Biochemist: The target is an HPt domain-containing protein from Gemmatimonadota.

Target sequence: MCQTADEGKSPDELLAEVYREFRDGLARRIDTIRSALERLASAYDAGAADTFYRTAHTLKGTAASFEADELVDPAEGLADLGLRWFEDGDLDPLEVSAAFRHLEELEGAVQRYLERVEGDAVG

Starting minibinder: MSEEEEDISEDIRLLIKLAELFFKIFKILKKGKKNEEEIKKVIRRVSKIFIKFLQNIQEAGDEDFSEEEFEKIVSNPEQLEKLKKWLKKV

Predicted complex (target, then binder):
């Protein structure tokens, strides 16, 4: 009845929690990028450009730490466009179209990454 | 009326979670000596992730934040609480 010690989690379980937190945060980062891009496509906004750039830049810089190298190139493409928009204060419709293509590539890369790390090939 | 939170960026939220998990792993290492080498490998991996993440957020190209300095901070409960408060202050 009276038990001491009660951390039922092993180092392996704690590592899996870190992996899950990265995965959950990854989906939210994609939503943040998409929301900022939709705002930029609708109306010019320096705050949205800053959010778009910073979110893509951080994702590019951390993806390799989680063995998610597939994300690096599309995240870099997004970050490069966001930096230009923030610095120039201006948008080109062709660049917005390119950003939507990079975002589709990022979403596809995320899907492949998640299937790989779940280890569930049924599907 | 919508729920409007998200004052804390996703980057800061992840850093706080990493620091909390690191502290839990370090407590396991202090309590027992079983599998000490495997636990140290996990600690190294988490330290590398945290340091890279922090460097990206600070955008400091030359800032080196050593694994030894990080371990000293998170092994001390008072310094860990200061780090968590600092991260939330943004």
């Amino acid at each position: 009845m009276c038990q001491t010690a009660d951390e039922g989690k092993s180092p392996d379980e704690l590592l899996a929690e870190v992996y899950r937190e990265f995965r959950d945060g990854l989906a939210r980062r994609i939503d943040t990028i998409r929301s900022a891009l939709e705002r930029l496509a609708s109306a010019y906004d320096a705050g949205a450009a800053d959010t778009f750039y910073r979110t893509a830049h951080t994702l590019k810089g951390t993806a390799a730490s989680f063995e998610a190298d597939e994300l690096v190139d599309p995240a870099e493409g997004l970050a490069d466009l966001g930096l230009r928009w923030f610095e120039d204060g201006d948008l080109d419709p062709l660049e917005v179209s390119a950003a939507f293509r990079h975002l589709e590539e990022l979403e596809g890369a995320v899907q492949r990454y998640l299937e790989r790390v779940e280890g569930d090939a049924v599907g | 009326m919508s729920e409007e939170e998200e004052d804390i960026s996703e980057d800061i939220r992840l850093l706080i979670k990493l620091a909390e998990l690191f502290f839990k792993i370090f407590k396991i290492l202090k309590k027992g000596k079983k599998n000490e080498e495997e636990i140290k490998k996990v600690i190294r991996r988490v330290s590398k992730i945290f340091i890279k993440f922090l460097q990206n957020i600070q955008e400091a190209g030359d800032e080196d934040f050593s694994e030894e300095e990080f371990e000293k901070i998170v092994s001390n409960p008072e310094q860990l609480e200061k780090l968590k408060k600092w991260l939330k202050k943004v």

Structural biologist: The structures and binding changes here are computational predictions, not observations.

Biochemist: The first trial edits binder Lys31 to Glu and Asn56 to His. Would it lose grip?

Structural biologist: No, predicted grip stays about the same, so the starting design remains the current lead. Asn56 hydrogen-bonds to the backbone of target Gly61; histidine instead bonds to target His57 and rests against Thr58 and Gly61, apparently an even trade. Neither residue at binder position 31 makes steady contact.

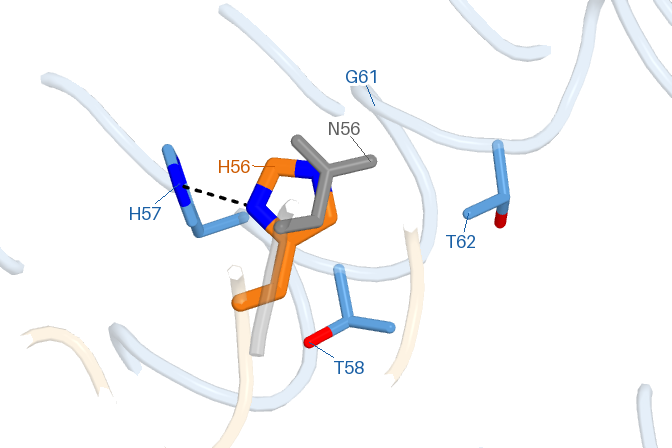
Asn56 to His, with the old side chain gray, the new orange, and target His57, Thr58, Gly61 and Thr62 blue. These views use one predicted model apiece and draw its polar contacts as dashes; the text goes by what most predictions agree on, which may be fewer bonds.

Biochemist: Are Asp11 to Ser, Arg13 to His and Glu59 to Phe bad news for binding?

Structural biologist: Yes, predicted binding suffers, and the variant cannot be placed reliably. Serine lacks the charge for Asp11's salt bridge with target Arg29, which may outweigh relieving repulsion between binder Arg13 and target Arg28. Glu59 only grazes the target.

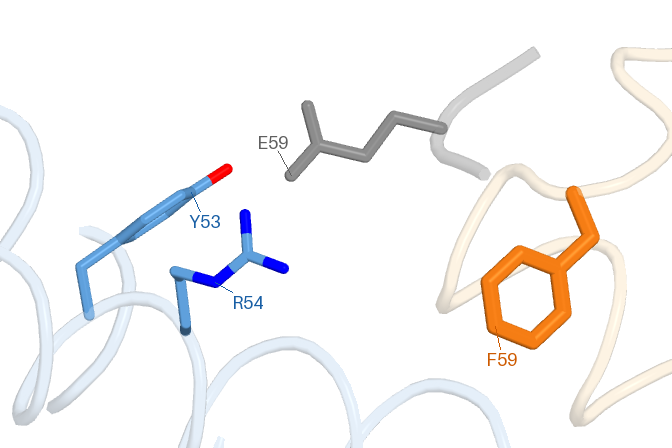
Glu59 to Phe, overlaid on the earlier pose, beside target Tyr53 and Arg54.

Biochemist: Would Glu10 to Met, Arg45 to Gln and Lys52 to Ile be preferred over the current lead?

Structural biologist: No, the current lead is predicted to bind better. The variant's placement is uncertain, but it removes the charges behind two salt bridges, a plausible cost: Glu10 with target Arg28, and Arg45 with target Glu67.

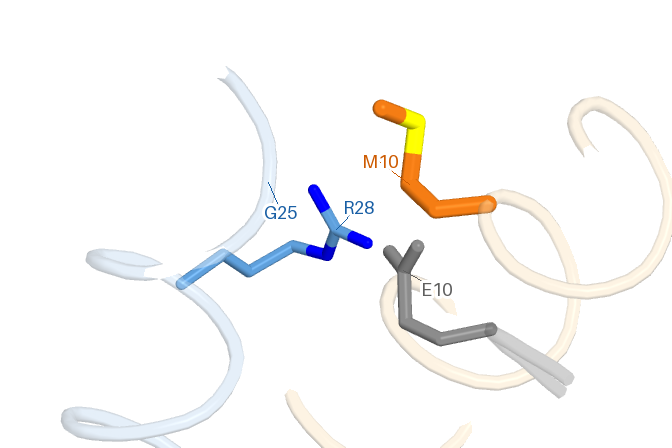
Glu10 to Met, beside target Gly25 and Arg28.

Biochemist: Would Glu6 to Lys, Leu14 to Met and Lys24 to Tyr loosen the binder's grip?

Structural biologist: No, its modelled grip tightens, making this the current lead. Flexible methionine keeps leucine's contact with target Glu21 and also reaches target Phe66, as binder Phe53 now does. Tyr24 retains contact with target Leu14 and adds target Lys9, while binder position 6 stays unengaged. The added packing probably helps.

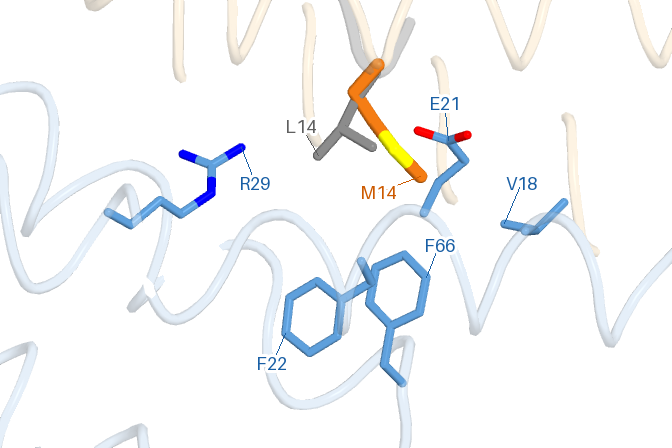
Leu14 to Met, among target Val18, Glu21, Phe22, Arg29 and Phe66.

Biochemist: Do Ile49 to Thr and Phe53 to Leu spell trouble?

Structural biologist: No, predicted binding rises, and both edits carry forward. Both positions still touch target Phe66, and threonine's hydroxyl adds a hydrogen bond to target Tyr19. Leu53 gives up the ring's contacts with target Thr58 and Thr62 for packing and a backbone hydrogen bond with target Ser65. The binder shifts, bringing its Glu3 and Glu4 against the target and separating its Arg13 from target Arg28, so the benefit may be distributed.

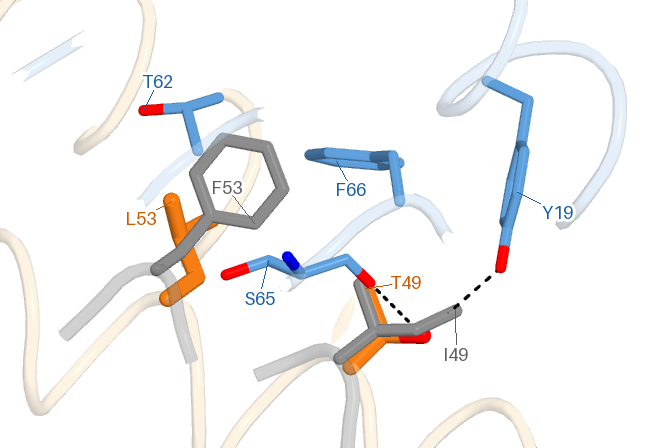
Phe53 to Leu and Ile49 to Thr, with the old binder overlaid on the new pose, near target Tyr19, Ser65 and Phe66.

Biochemist: Would Leu21 to Ala, Glu38 to Arg and Leu53 to Glu beat the current lead?

Structural biologist: No, expected binding is far weaker, with no dependable pose. Alanine shortens a side chain lying against target Leu14 and Leu15, and Glu53 would put charge beside the target's hydrophobic Phe66. Either could overwhelm any relief from removing Glu38 near target Asp12.

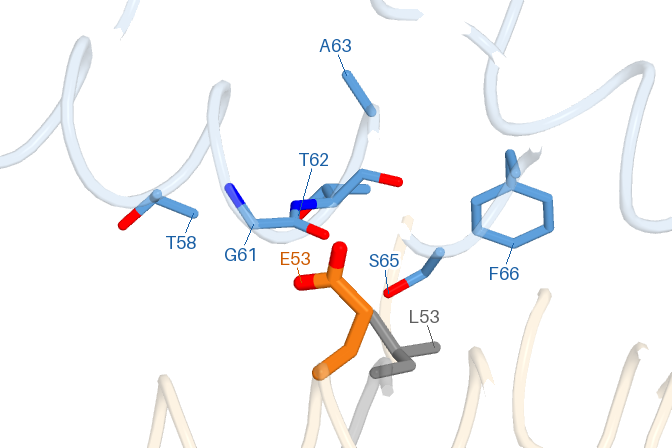
Leu53 to Glu, overlaid on the earlier pose, near target Thr62, Ser65 and Phe66.

Biochemist: With just Glu4 to Pro, would the binder lose grip?

Structural biologist: No, its predicted grip tightens, and this becomes the current lead. Glutamate sits near the like charge of target Asp50. Proline removes that charge, keeps contact with target Arg54 and adds target Thr51. Proline is often tolerated at a helix's beginning, which may let it pack here without disruption.

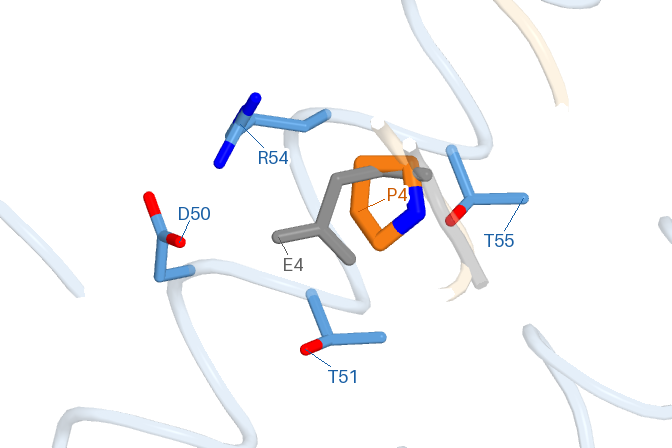
Glu4 to Pro, beside target Asp50, Thr51, Arg54 and Thr55.

Biochemist: Are Lys17 to Tyr, Leu21 to Thr and Arg45 to Val bad news?

Structural biologist: Yes, computed binding suffers greatly. Lys17 and Arg45 surrender their salt bridges with target Glu21 and Glu67, and Thr21 only brushes the hydrophobic surface that leucine covers. The binder shifts, and new hydrogen bonds, including one from Tyr17 to target Glu17, apparently cannot compensate.

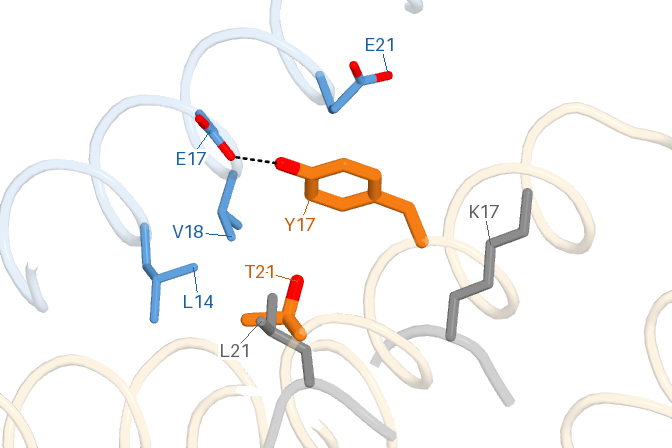
Lys17 to Tyr and Leu21 to Thr, with the old binder overlaid on the new pose, near target Leu14, Glu17, Val18 and Glu21.

Biochemist: Would Leu18 to Phe with Ile28 to Gly be preferable?

Structural biologist: No, the current lead is predicted to bind far better, and the variant's pose is unresolved. Leu18 sits against target Val18, where a ring might crowd. Ile28 hardly reaches target Pro11, but glycine could destabilize the binder's helix.

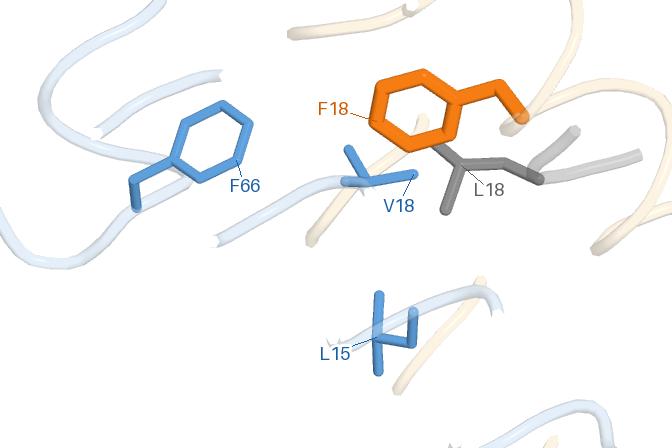
Leu18 to Phe, near target Leu15, Val18 and Phe66.

Biochemist: Would Glu3 to Trp and Pro4 to Arg weaken its hold?

Structural biologist: Yes, the modelled hold loosens sharply. Trp3 hydrogen-bonds to target Thr51 but forfeits Glu3's salt bridge with target Arg28, which binder Asp7 also loses. Arg4 puts positive charge against target Arg54, where proline is neutral. Both edits seem poorly matched to this arginine-rich patch.

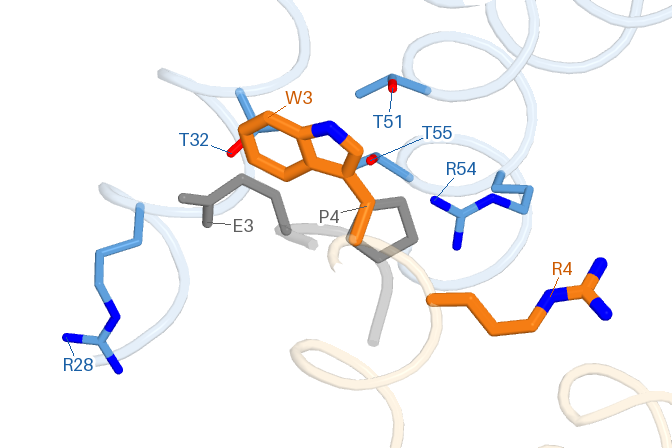
Glu3 to Trp and Pro4 to Arg, near target Arg28, Thr32, Thr51 and Arg54.

Biochemist: Do Asp11 to Pro and Leu53 to Val hurt?

Structural biologist: Yes, predicted binding falls steeply, leaving no trustworthy pose. Proline cannot reproduce Asp11's salt bridge with target Arg29 or its hydrogen bond to target Thr62, and this far into the helix it may cause a kink. Val53 may also fall short of target Phe66.

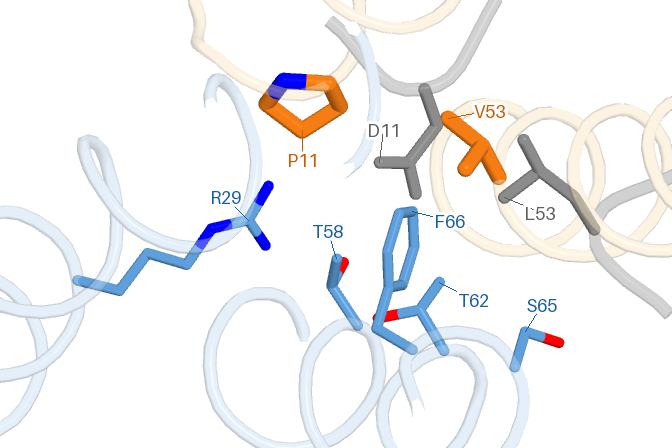
Asp11 to Pro and Leu53 to Val, near target Arg29, Thr62, Ser65 and Phe66.

Biochemist: Would Asp7 to Trp and Val42 to Tyr engage the target better?

Structural biologist: No, the predictions strongly favor the current lead and leave the variant's placement unclear. Asp7 pairs with target Arg28 and Arg29, while Val42 nestles against target Pro11. Lost charge, added bulk or both could be responsible.

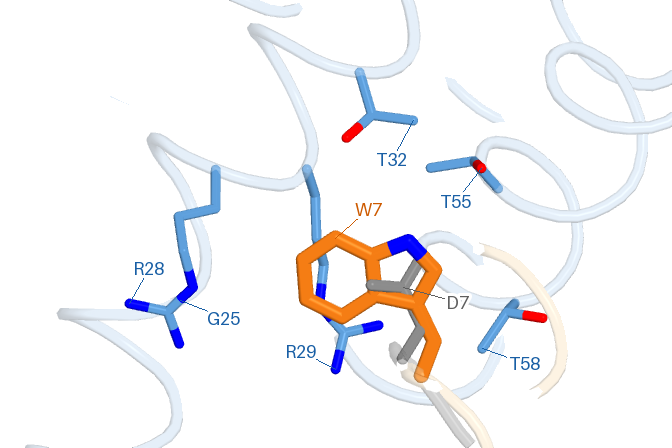
Asp7 to Trp, near target Arg28, Arg29 and Thr32.

Biochemist: With Glu3 to Arg and Leu53 to Met, would it lose grip?

Structural biologist: Yes, expected grip loosens greatly, and no convincing pose emerges. Reversing Glu3's charge would turn attraction to target Arg28 into repulsion. Methionine keeps position 53 hydrophobic, but its own effect cannot be separated out.

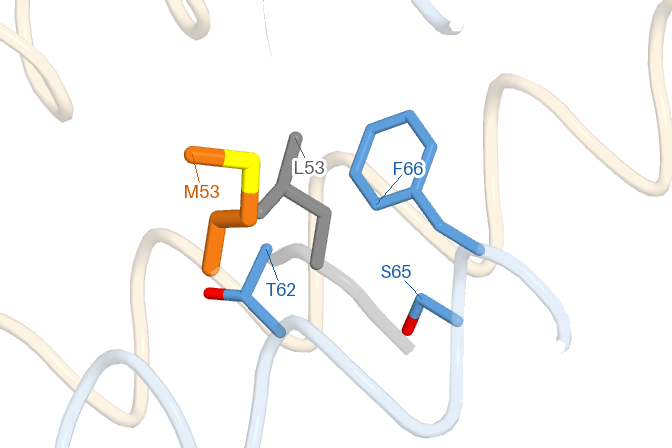
Leu53 to Met, beside target Thr62, Ser65 and Phe66.

Biochemist: Are Leu18 to Met, Ile25 to Val and Asn56 to Asp bad for binding?

Structural biologist: Yes, predicted binding suffers badly. The original residues touch target Val18, Pro11 and Gly61, respectively. Altered packing or the new charge might disturb the fit, but without a reliable pose the cause stays open.

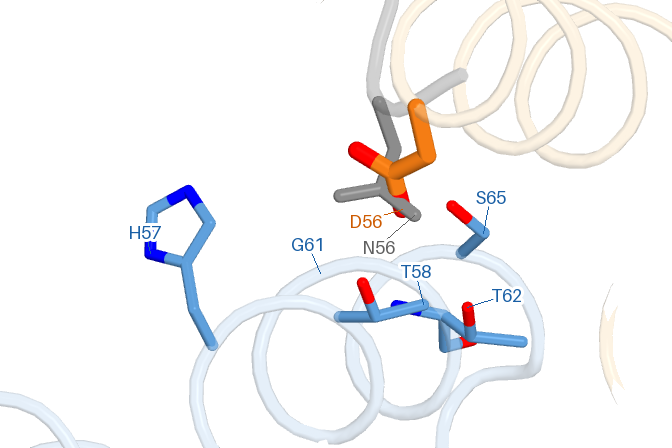
Asn56 to Asp, overlaid on the earlier pose, near target His57, Gly61 and Thr62.

Biochemist: Would Lys33 to Ala and Arg44 to Lys be preferred?

Structural biologist: Yes, this variant is predicted to bind better and becomes the current lead. Position 33 lies in the binder's loop and 44 in its second helix. Neither steadily touches the target before or after, so contacts do not explain the gain.

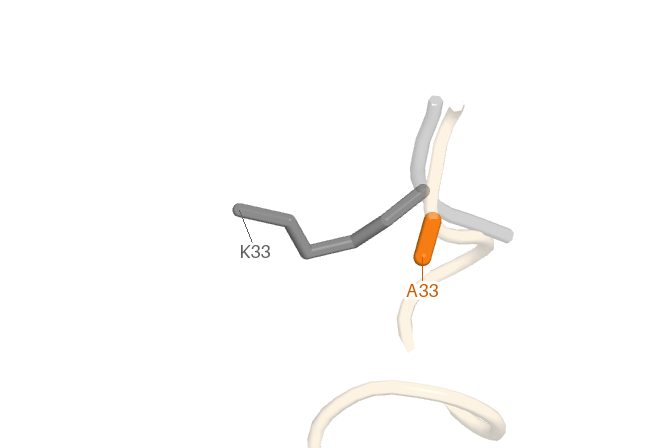
Lys33 to Ala, with no target residue close enough to draw.

Biochemist: Would Asn56 to Val alone cost it grip?

Structural biologist: Yes, modelled grip loosens drastically, and the pose becomes uncertain. In the current lead, Asn56 lies against target Gly61 and hydrogen-bonds to target Thr62. Valine's branched, nonpolar side chain cannot make that bond. Since histidine is tolerated in the earlier pose and the aspartate variant fares poorly, the site may prefer a neutral hydrogen-bond donor.

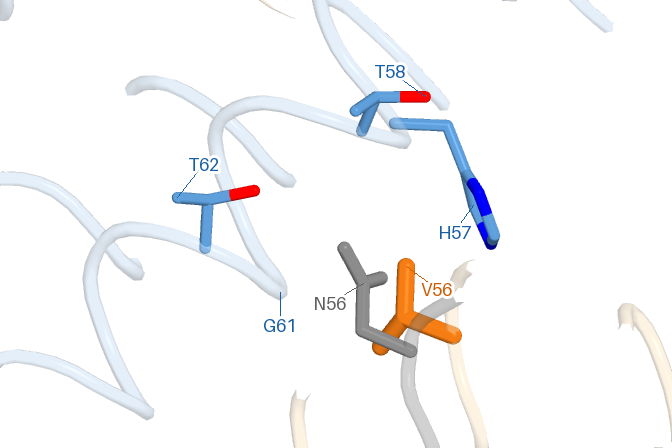
Asn56 to Val, overlaid on the earlier pose, near target His57, Thr58, Gly61 and Thr62.

Biochemist: Are binder Leu15 to Ala, Ile28 to Leu and Lys48 to Arg bad news?

Structural biologist: No, predicted binding is about the same, so the current lead stays. Leu28 meets target Pro11 as isoleucine does, and the other two positions make no steady contact either way.

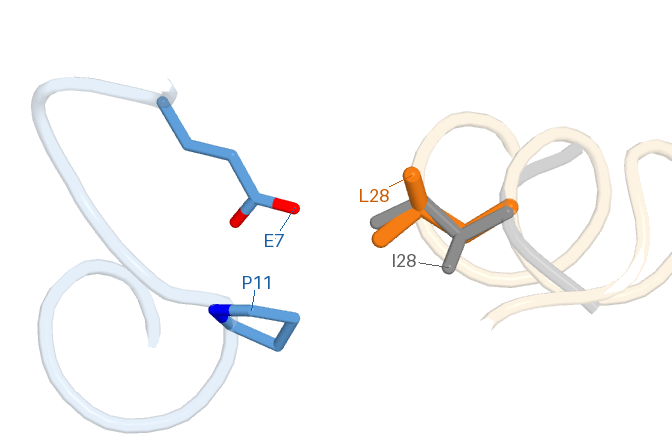
Ile28 to Leu, near target Glu7 and Pro11.

Biochemist: Which design is best overall?

Structural biologist: The one carrying Glu4 to Pro, Glu6 to Lys, Leu14 to Met, Lys24 to Tyr, Lys33 to Ala, Arg44 to Lys, Ile49 to Thr and Phe53 to Leu. It is predicted to bind far better than the start, with a confidently modelled interface.

Final sequence: MSEPEKDISEDIRMLIKLAELFFYIFKILKKGAKNEEEIKKVIKRVSKTFIKLLQNIQEAGDEDFSEEEFEKIVSNPEQLEKLKKWLKKV

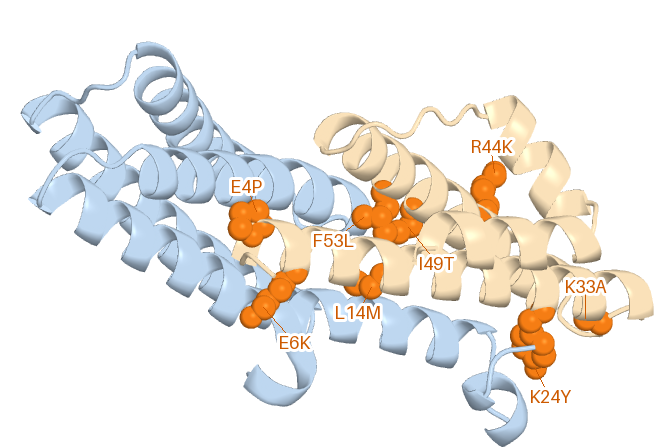
The final complex, with the target pale blue, the binder pale orange and side chains that differ from the start as orange spheres.

Biochemist: What does this target want from a binder?

Structural biologist: The predictions favor acidic residues at binder positions 3, 7, 10 and 11, facing target Arg28 and Arg29, and basic ones at 17 and 45, facing target Glu21 and Glu67. They favor hydrophobic packing from binder Met14, Leu18, Leu21, Tyr24 and Leu53 across target Leu14, Leu15, Val18 and Phe66, with aliphatic side chains around target Pro11. Uncharged Pro4 suits the start of the binder's first helix, while its Thr49 and Asn56 supply hydrogen bonds to target Tyr19 and Thr62.

They argue against removing or reversing the paired charges, shrinking binder Leu21, adding charge at 53 or bulky rings at 18 and 42, and putting proline or glycine well inside a helix. Those warnings are inferred from combined edits. Only two preferences rest on single edits: proline over glutamate at 4, and asparagine over valine at 56.